# A minibinder for FlgN: notebook on a greasy groove with a charged rim

The target is the flagella synthesis protein FlgN, or possibly one domain of it. The site poses a mixed chemical problem. Its middle is greasy, lined with leucine, methionine and phenylalanine side chains on a helix. Around that lie polar and positively charged residues, and stretches of backbone that can still form hydrogen bonds. A binder has to bury the greasy part without leaving its own charges stranded, and satisfy the rim without losing the middle.

Everything here, structures and outcomes alike, is computed; nothing has been measured.

Target sequence: MAALQSLVEFQLKNADELSELLKKEQGAIAQRISKDIEALARQKNTLIIQLQQTDERIGRHPDVESLKTEPELSQLVDQIRQLIAECQQVNAINGEALQRAQLSFHKLNNLMKQSQGKMGMTYTAEGHTRNISTLGTNLKA

The binder is a 72-residue helical minibinder. Each trial modifies the best design so far, called the baseline.

Starting binder sequence: PSREEVERALEERVEGDLSKYSMHQLIALLDMVHEYAPGIGRELMERLDRAESPEDIKRAMRDALEKIKRLN

A model of the two together, with the target as the first chain:
Amino acid sequence: MAALQSLVEFQLKNADELSELLKKEQGAIAQRISKDIEALARQKNTLIIQLQQTDERIGRHPDVESLKTEPELSQLVDQIRQLIAECQQVNAINGEALQRAQLSFHKLNNLMKQSQGKMGMTYTAEGHTRNISTLGTNLKA
Amino acid sequence: PSREEVERALEERVEGDLSKYSMHQLIALLDMVHEYAPGIGRELMERLDRAESPEDIKRAMRDALEKIKRLN
Repeated sequence: MAALQSLVEFQLKNADELSELLKKEQGAIAQRISKDIEALARQKNTLIIQLQQTDERIGRHPDVESLKTEPELSQLVDQIRQLIAECQQVNAINGEALQRAQLSFHKLNNLMKQSQGKMGMTYTAEGHTRNISTLGTNLKA
Repeated sequence: PSREEVERALEERVEGDLSKYSMHQLIALLDMVHEYAPGIGRELMERLDRAESPEDIKRAMRDALEKIKRLN
């Protein structure tokens, strides 16, 4: 079984890596670089799983109570918690930015479809028209 | 991507029918332009965010194409 301090230090490394990855994701979303966004999402999922697995290993460690009693370990745990809280905030911001980017692409797709003759308008029996150019599709990778 | 590939992709859309292209193909074009010329790609995306018509889209792509042709 790995020493508890080694697991906690590994978890801090994992949290640092997640923080850096989220900064890269923010930039890729802002620039609309779809292949980078997709690659970063896969890396993010992998790293979150690793954070979860390492957290479970720490929780099952025979010496887990020393996280509260040993000052060095307690300080590392505090650093990890602060970093994860910051990551949660950035991840939420990135999620909102990604939604805005996806809506922008759907708008462009609808505009491109409008060049197909009369934009696919639908007429009612009373001669009214309804614009149906707002039908979106899921953004695909 | 090569300069020729990027120019051809833009020219086909400027000269042709935009409705023939999917959203995935638009995204691939934007990634291609950005990889070749990041500054031009960023400007193109900014103009596309403001586009209100297919003509706006073609104008933005034509301007990007002209800028790429002027690169040394």

In the starting model, the binder's L18, L26, L48 and I57 cover the target's L108, L111 and M112, while its D31, E35 and D49 face the target's basic residues K35 and R32.

## Helix 2 and the loop at position 52

Trial 1 is M to D at position 23, in the binder's helix 2. M23 lies against the target's F105, H106 and N109. With D there, predicted affinity falls, and the baseline stays. D23 hydrogen-bonds to N109 and to the backbone of M121, and the binder's L26 now reaches F105, but position 23 no longer covers F105 or H106. Aspartate is probably too short and too polar to replace methionine's greasy contact.

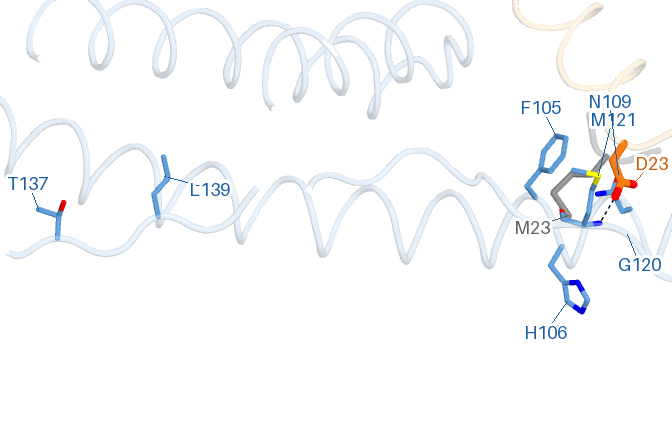
M23D in close-up, old side chain gray and new one orange, with the target's F105, H106, N109 and M121 in blue. In every panel, a dashed line is a polar contact in that particular model; a bond that most other predictions lack is treated as absent in the text.

Trial 2 is E to K at position 52, in the loop between helices 3 and 4. E52 only grazes the target's L111. Predicted affinity is essentially unchanged, so the baseline stays. K52 grazes the same leucine, and a side chain this loosely engaged likely has little to gain or lose from reversing its charge.

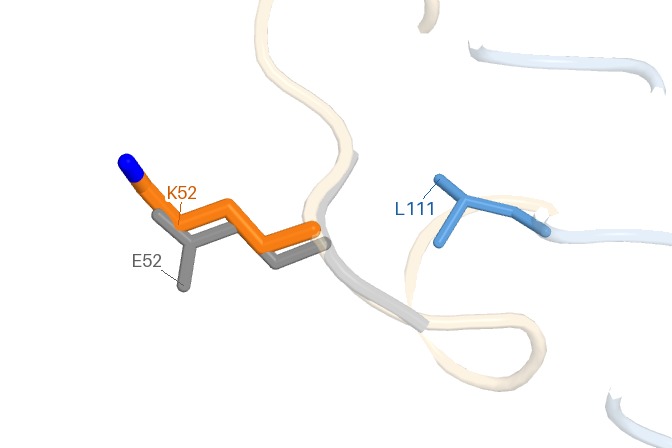
E52K in close-up, beside the target's L111.

Trial 3 pairs L to R at position 26 with E to G at position 52. L26, in helix 2, sits on the target's L108 and M112; E52 makes only its light contact with L111. Predicted affinity drops sharply, and the baseline stays. The model no longer settles on a reliable binding arrangement, so there are no new contacts to interpret. Placing a charge against a leucine and a methionine is the likelier cause, but the pair does not separate the two substitutions.

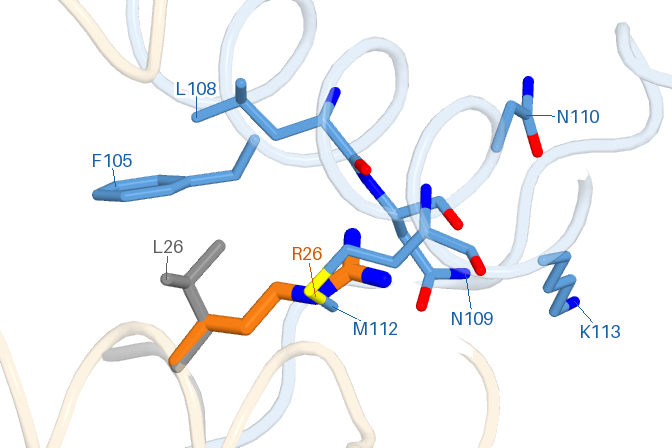
L26R laid onto the earlier design's pose, with the target's L108, N109 and M112 among the residues drawn.

Trial 4 is I to R at position 27, also in helix 2. I27 rests on the target's F105. Here predicted affinity rises, and the R27 design becomes the baseline. R27 still covers F105 and adds contact with S34, while the binder's L26 also reaches F105. Arginine probably suits this edge because its long chain can lie on the ring while its charged end stays among polar groups.

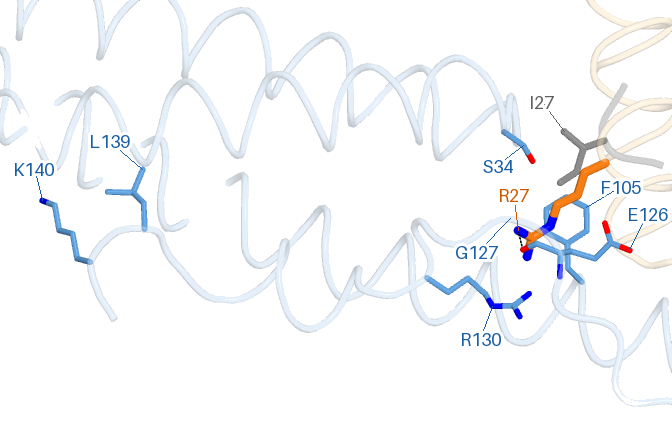
I27R in close-up, with the target's S34 and F105 among the residues drawn.

## The charged rim around R32 and K35

Trial 5 combines D to Y at position 49, in helix 3, with P to L at position 54, at helix 4. D49 forms a salt bridge with the target's R32, hydrogen-bonds to S104, and uses its backbone to bond K107. P54 lies against Q114 and S115. The pair brings a steep fall in predicted affinity, and the baseline stays. No dependable pose emerges. Losing the negative charge opposite R32 is a plausible reason, though the share due to P54L is unknown.

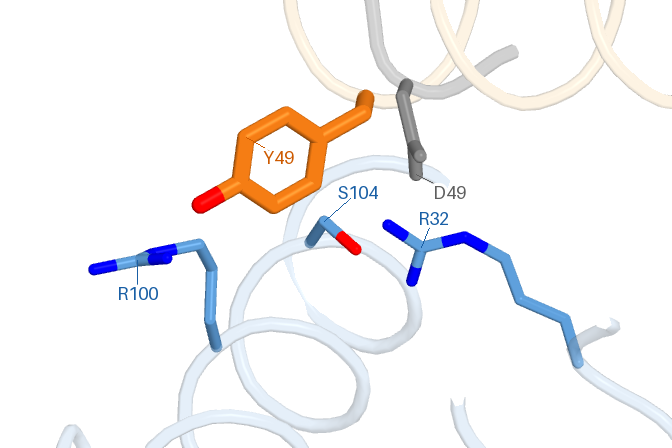
D49Y in close-up, with the target's R32, R100 and S104.

Trial 6 pairs R to E at position 27 with D to P at position 49. R27 covers the target's S34 and F105; D49 holds the salt bridge and hydrogen bonds just described. Predicted affinity again falls a long way, and the baseline is kept. The binding pose is again unreliable. Proline cannot carry aspartate's charge and tends to disrupt helices, which may matter here, but the effect of either substitution alone stays hidden.

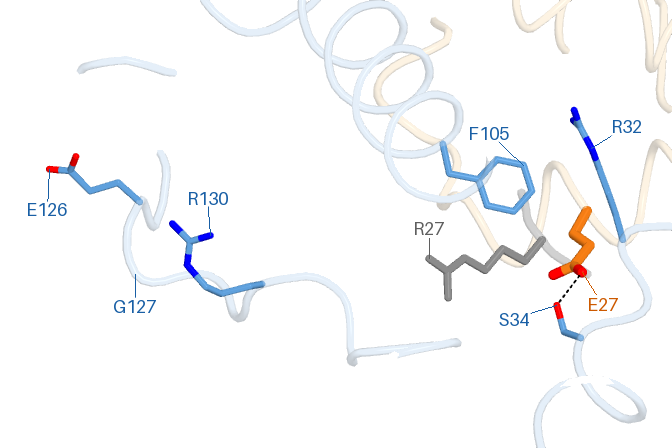
R27E in close-up, with the target's R32, S34 and F105 among the residues drawn.

Trial 7 is D to R at position 31, in helix 2. D31 touches the target's I33 and S34, and its side chain hydrogen-bonds to the backbone of S34 and K35. The reversal of charge sends predicted affinity down sharply; the baseline stays. R31 makes only slight contact with K35, and the binder's L26 loses its hold on M112. Two positive charges, R31 and K35, now sit near each other, a likely source of repulsion.

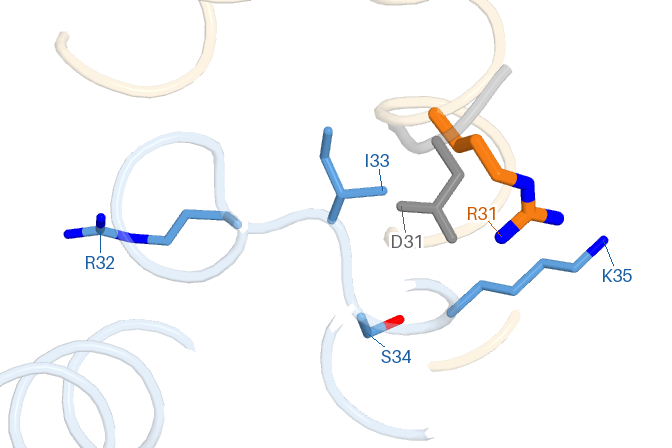
D31R in close-up, with the target's R32, I33, S34 and K35.

## The start of helix 2 and the loop leading into it

Trial 8 joins M to E at position 23 with G to D at position 39, in helix 3. M23 covers the target's F105, H106 and N109, while G39 has no lasting contact with the target. Predicted affinity rises, and both substitutions enter the baseline. E23 stays against F105 and N109, and its backbone hydrogen-bonds to N109. Elsewhere the binder's S19 gains contact with Q116, and M45 with F105. Glutamate's extra length over aspartate may let it keep the F105 contact. D39 still lacks a steady target contact, and its share of the gain cannot be separated.

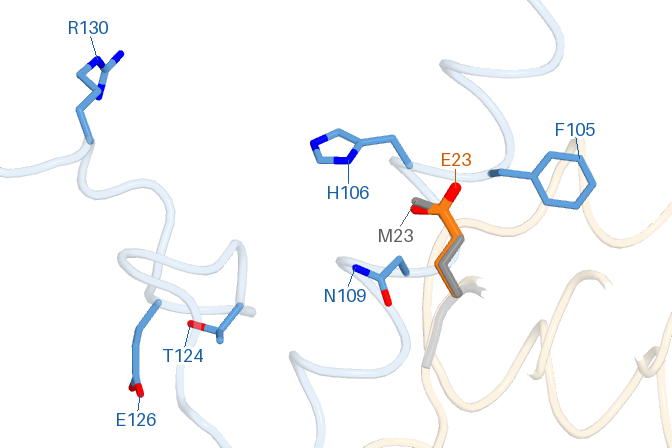
M23E in close-up, with the target's F105, H106 and N109 among the residues drawn.

Trial 9 is L to K at position 18, in the loop before helix 2. L18 sits on the target's M112. Predicted affinity falls steeply, and the baseline stays. K18 finds no steady partner on the target. The binder's Y21 and I57 move onto M112, but S19 loses its backbone bond with M112 and its contact with Q116, and D49 loses its backbone bond to K107. A charged lysine is probably a poor replacement for a greasy side chain at a methionine.

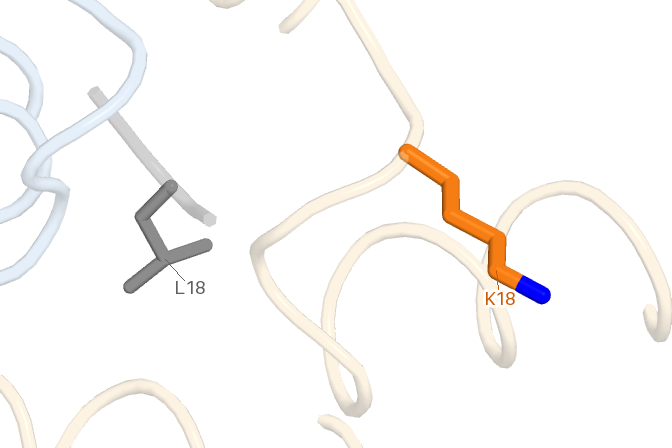
L18K with the old binder laid onto the new pose; no target residue is close enough to be drawn.

## Helix 3 and the facing side of helix 2

Trial 10 is R to I at position 50, in helix 3. R50 has only a marginal contact with the target's K107. Predicted affinity stays about level, and the baseline is unchanged. I50 touches K107 just as lightly, though the binder's D31 gains contact with K35. The side chain seems too peripheral for its charge to count for much.

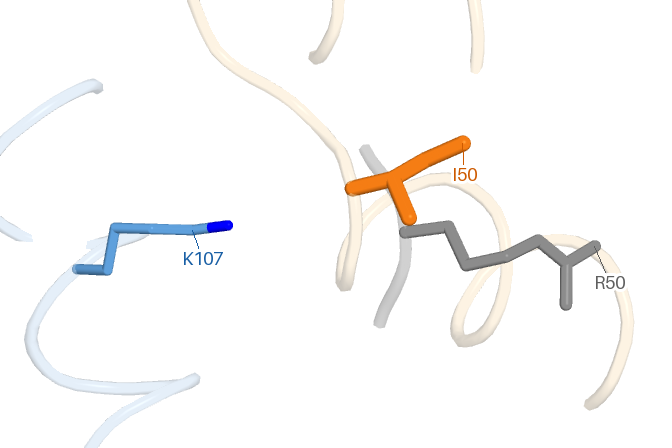
R50I in close-up, beside the target's K107.

Trial 11 is R to E at position 27, this time alone. R27 now hydrogen-bonds to the target's S34 as well as covering S34 and F105. Predicted affinity falls, and R27 stays in the baseline. E27 covers the same two residues, but the hydrogen bond is gone and its negative charge lies close to the binder's own E38. That repulsion, with the lost bond, may explain the drop.

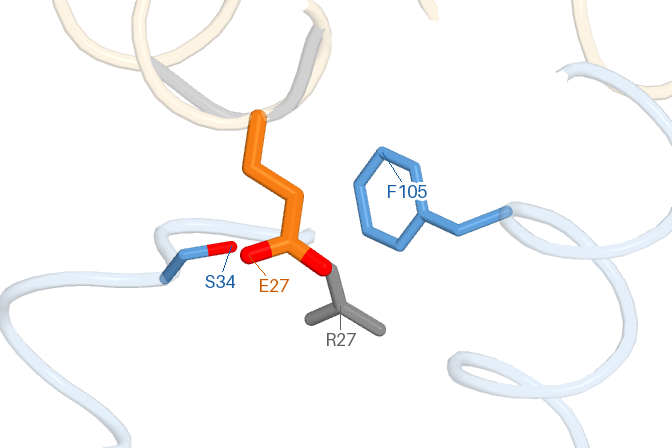
R27E with the old binder laid onto the new pose, beside the target's S34 and F105.

Trial 12 is L to W at position 48, in helix 3. L48 sits on the target's L108. The larger side chain lowers predicted affinity, and the baseline stays. W48 still covers L108, and the binder's H34 gains Q31, but S19 loses its backbone bond with M112 and M45 loses F105. Tryptophan's bulk may be disturbing neighbors that leucine leaves in place.

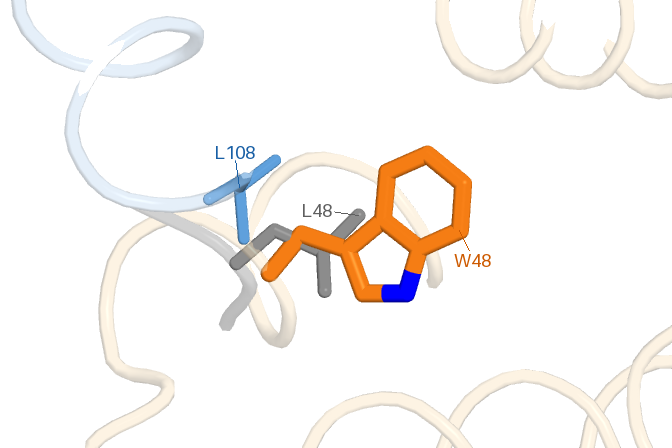
L48W in close-up, beside the target's L108.

Trial 13 is G to R at position 41, in helix 3. G41 has no steady contact with the target. Predicted affinity rises, and R41 joins the baseline. Its side chain hydrogen-bonds to the backbone of the target's R32. In exchange, M45 loses F105, and D49 loses its bonds to S104 and K107. The new polar contact is the likeliest reason for the gain, since glycine has no side chain to offer one.

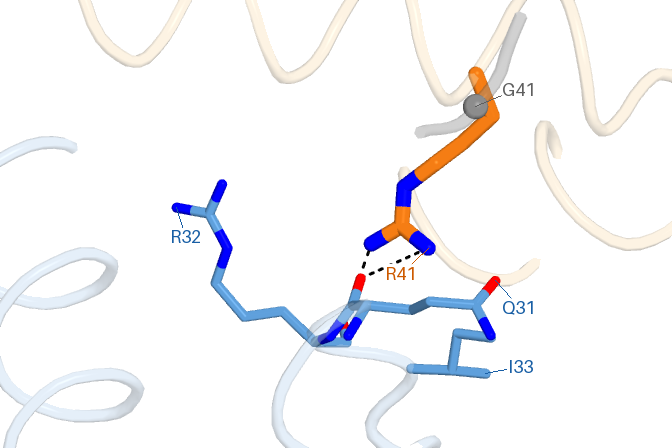
G41R in close-up, with the target's Q31, R32 and I33.

## The entry loop, helix 4 and the greasy middle

Trial 14 pairs Y to V at position 21, in the loop before helix 2, with H to Y at position 34, in helix 2. Y21 hydrogen-bonds to the target's K113 through its backbone, and H34 lies against I33. Predicted affinity barely moves, and the baseline stays. V21 keeps the backbone bond, adds one to N109, and touches M112; Y34 stays on I33. However, E23 loses its backbone bond to N109, and D31 loses I33. These gains and losses may roughly cancel.

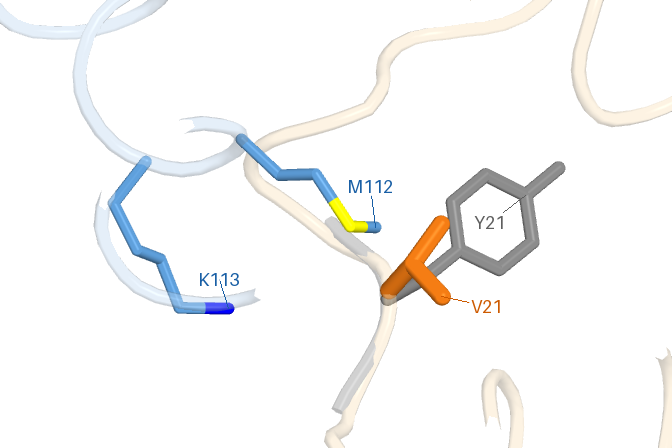
Y21V in close-up, with the target's M112 and K113.

Trial 15 is P to A at position 54, at helix 4. P54 rests on the target's Q114 and S115. Predicted affinity is about the same, and the baseline stays. A54 loses that contact and only brushes L111 and M112. Proline's contact here probably contributes little.

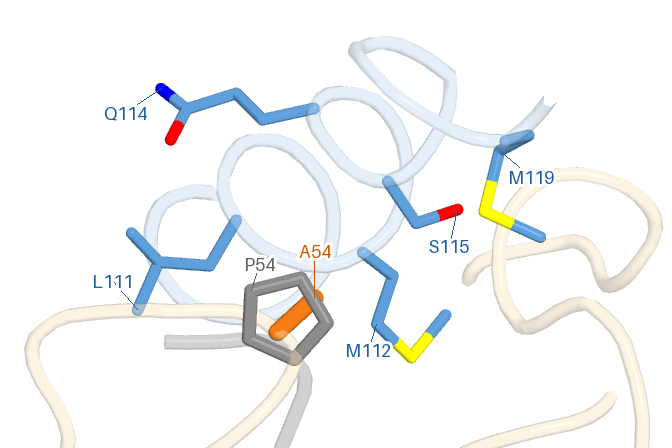
P54A in close-up, with the target's L111, M112, Q114 and S115 among the residues drawn.

Trial 16 pairs E to L at position 23 with L to E at position 48. E23 covers the target's F105 and N109, hydrogen-bonds to H106, and bonds N109 through its backbone; L48 sits on L108. Predicted affinity falls sharply, and the baseline stays. The model finds no trustworthy pose. An acid facing L108 is a reasonable suspect, but the two substitutions are not separated.

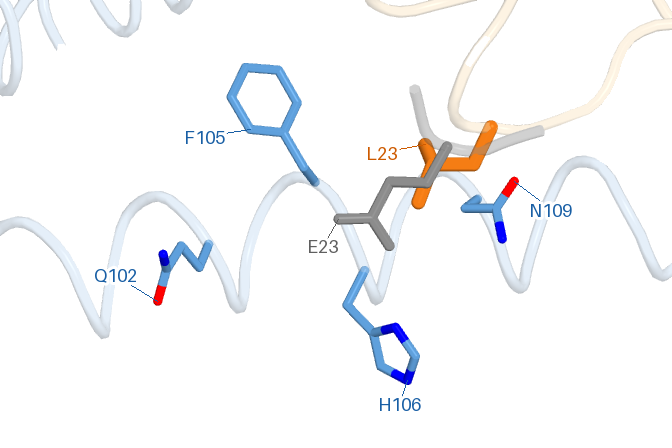
E23L laid onto the earlier design's pose, with the target's Q102, F105, H106 and N109.

## The design that remains

The overall best is the design from trial 13, carrying I27R, M23E, G39D and G41R. Its predicted affinity is far above that of the starting design, and its modelled interface is confident.

Final binder sequence: PSREEVERALEERVEGDLSKYSEHQLRALLDMVHEYAPDIRRELMERLDRAESPEDIKRAMRDALEKIKRLN

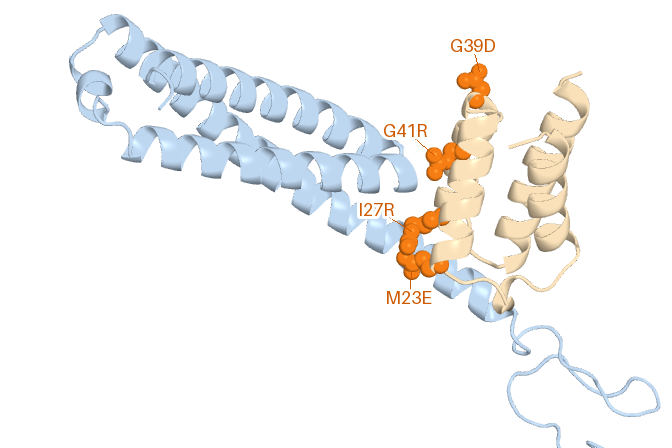
The whole final complex, target pale blue and binder pale orange, with side chains that differ from the start shown as orange spheres.

## What this target wants from a binder

The predictions favor a greasy center. Position 18 needs a greasy side chain for M112; lysine costs a great deal. Leucine at 26 and 48 serves L108, with 26 also reaching M112. Tryptophan at 48 is too much, and charges at 26 and 48 appear only in failed pairs, so the case against them is strong but not isolated.

Around that center, side chains should match their surroundings. Position 27 favors arginine over both isoleucine and glutamate, beside F105 and S34. Position 31 needs its acid near K35 and the backbone there. Position 41 gains from an arginine that reaches the backbone of R32. Position 23 seems to prefer glutamate, though that gain came with G39D; the shorter aspartate did worse than methionine. Aspartate at 49 pairs with R32, and both replacements failed, each alongside another substitution.

Positions 50 and 52 tolerate a change of charge, and 54 accepts alanine, so they offer little leverage. What to avoid is a charge set against the leucines and M112, a positive charge beside K35, and extra bulk over L108.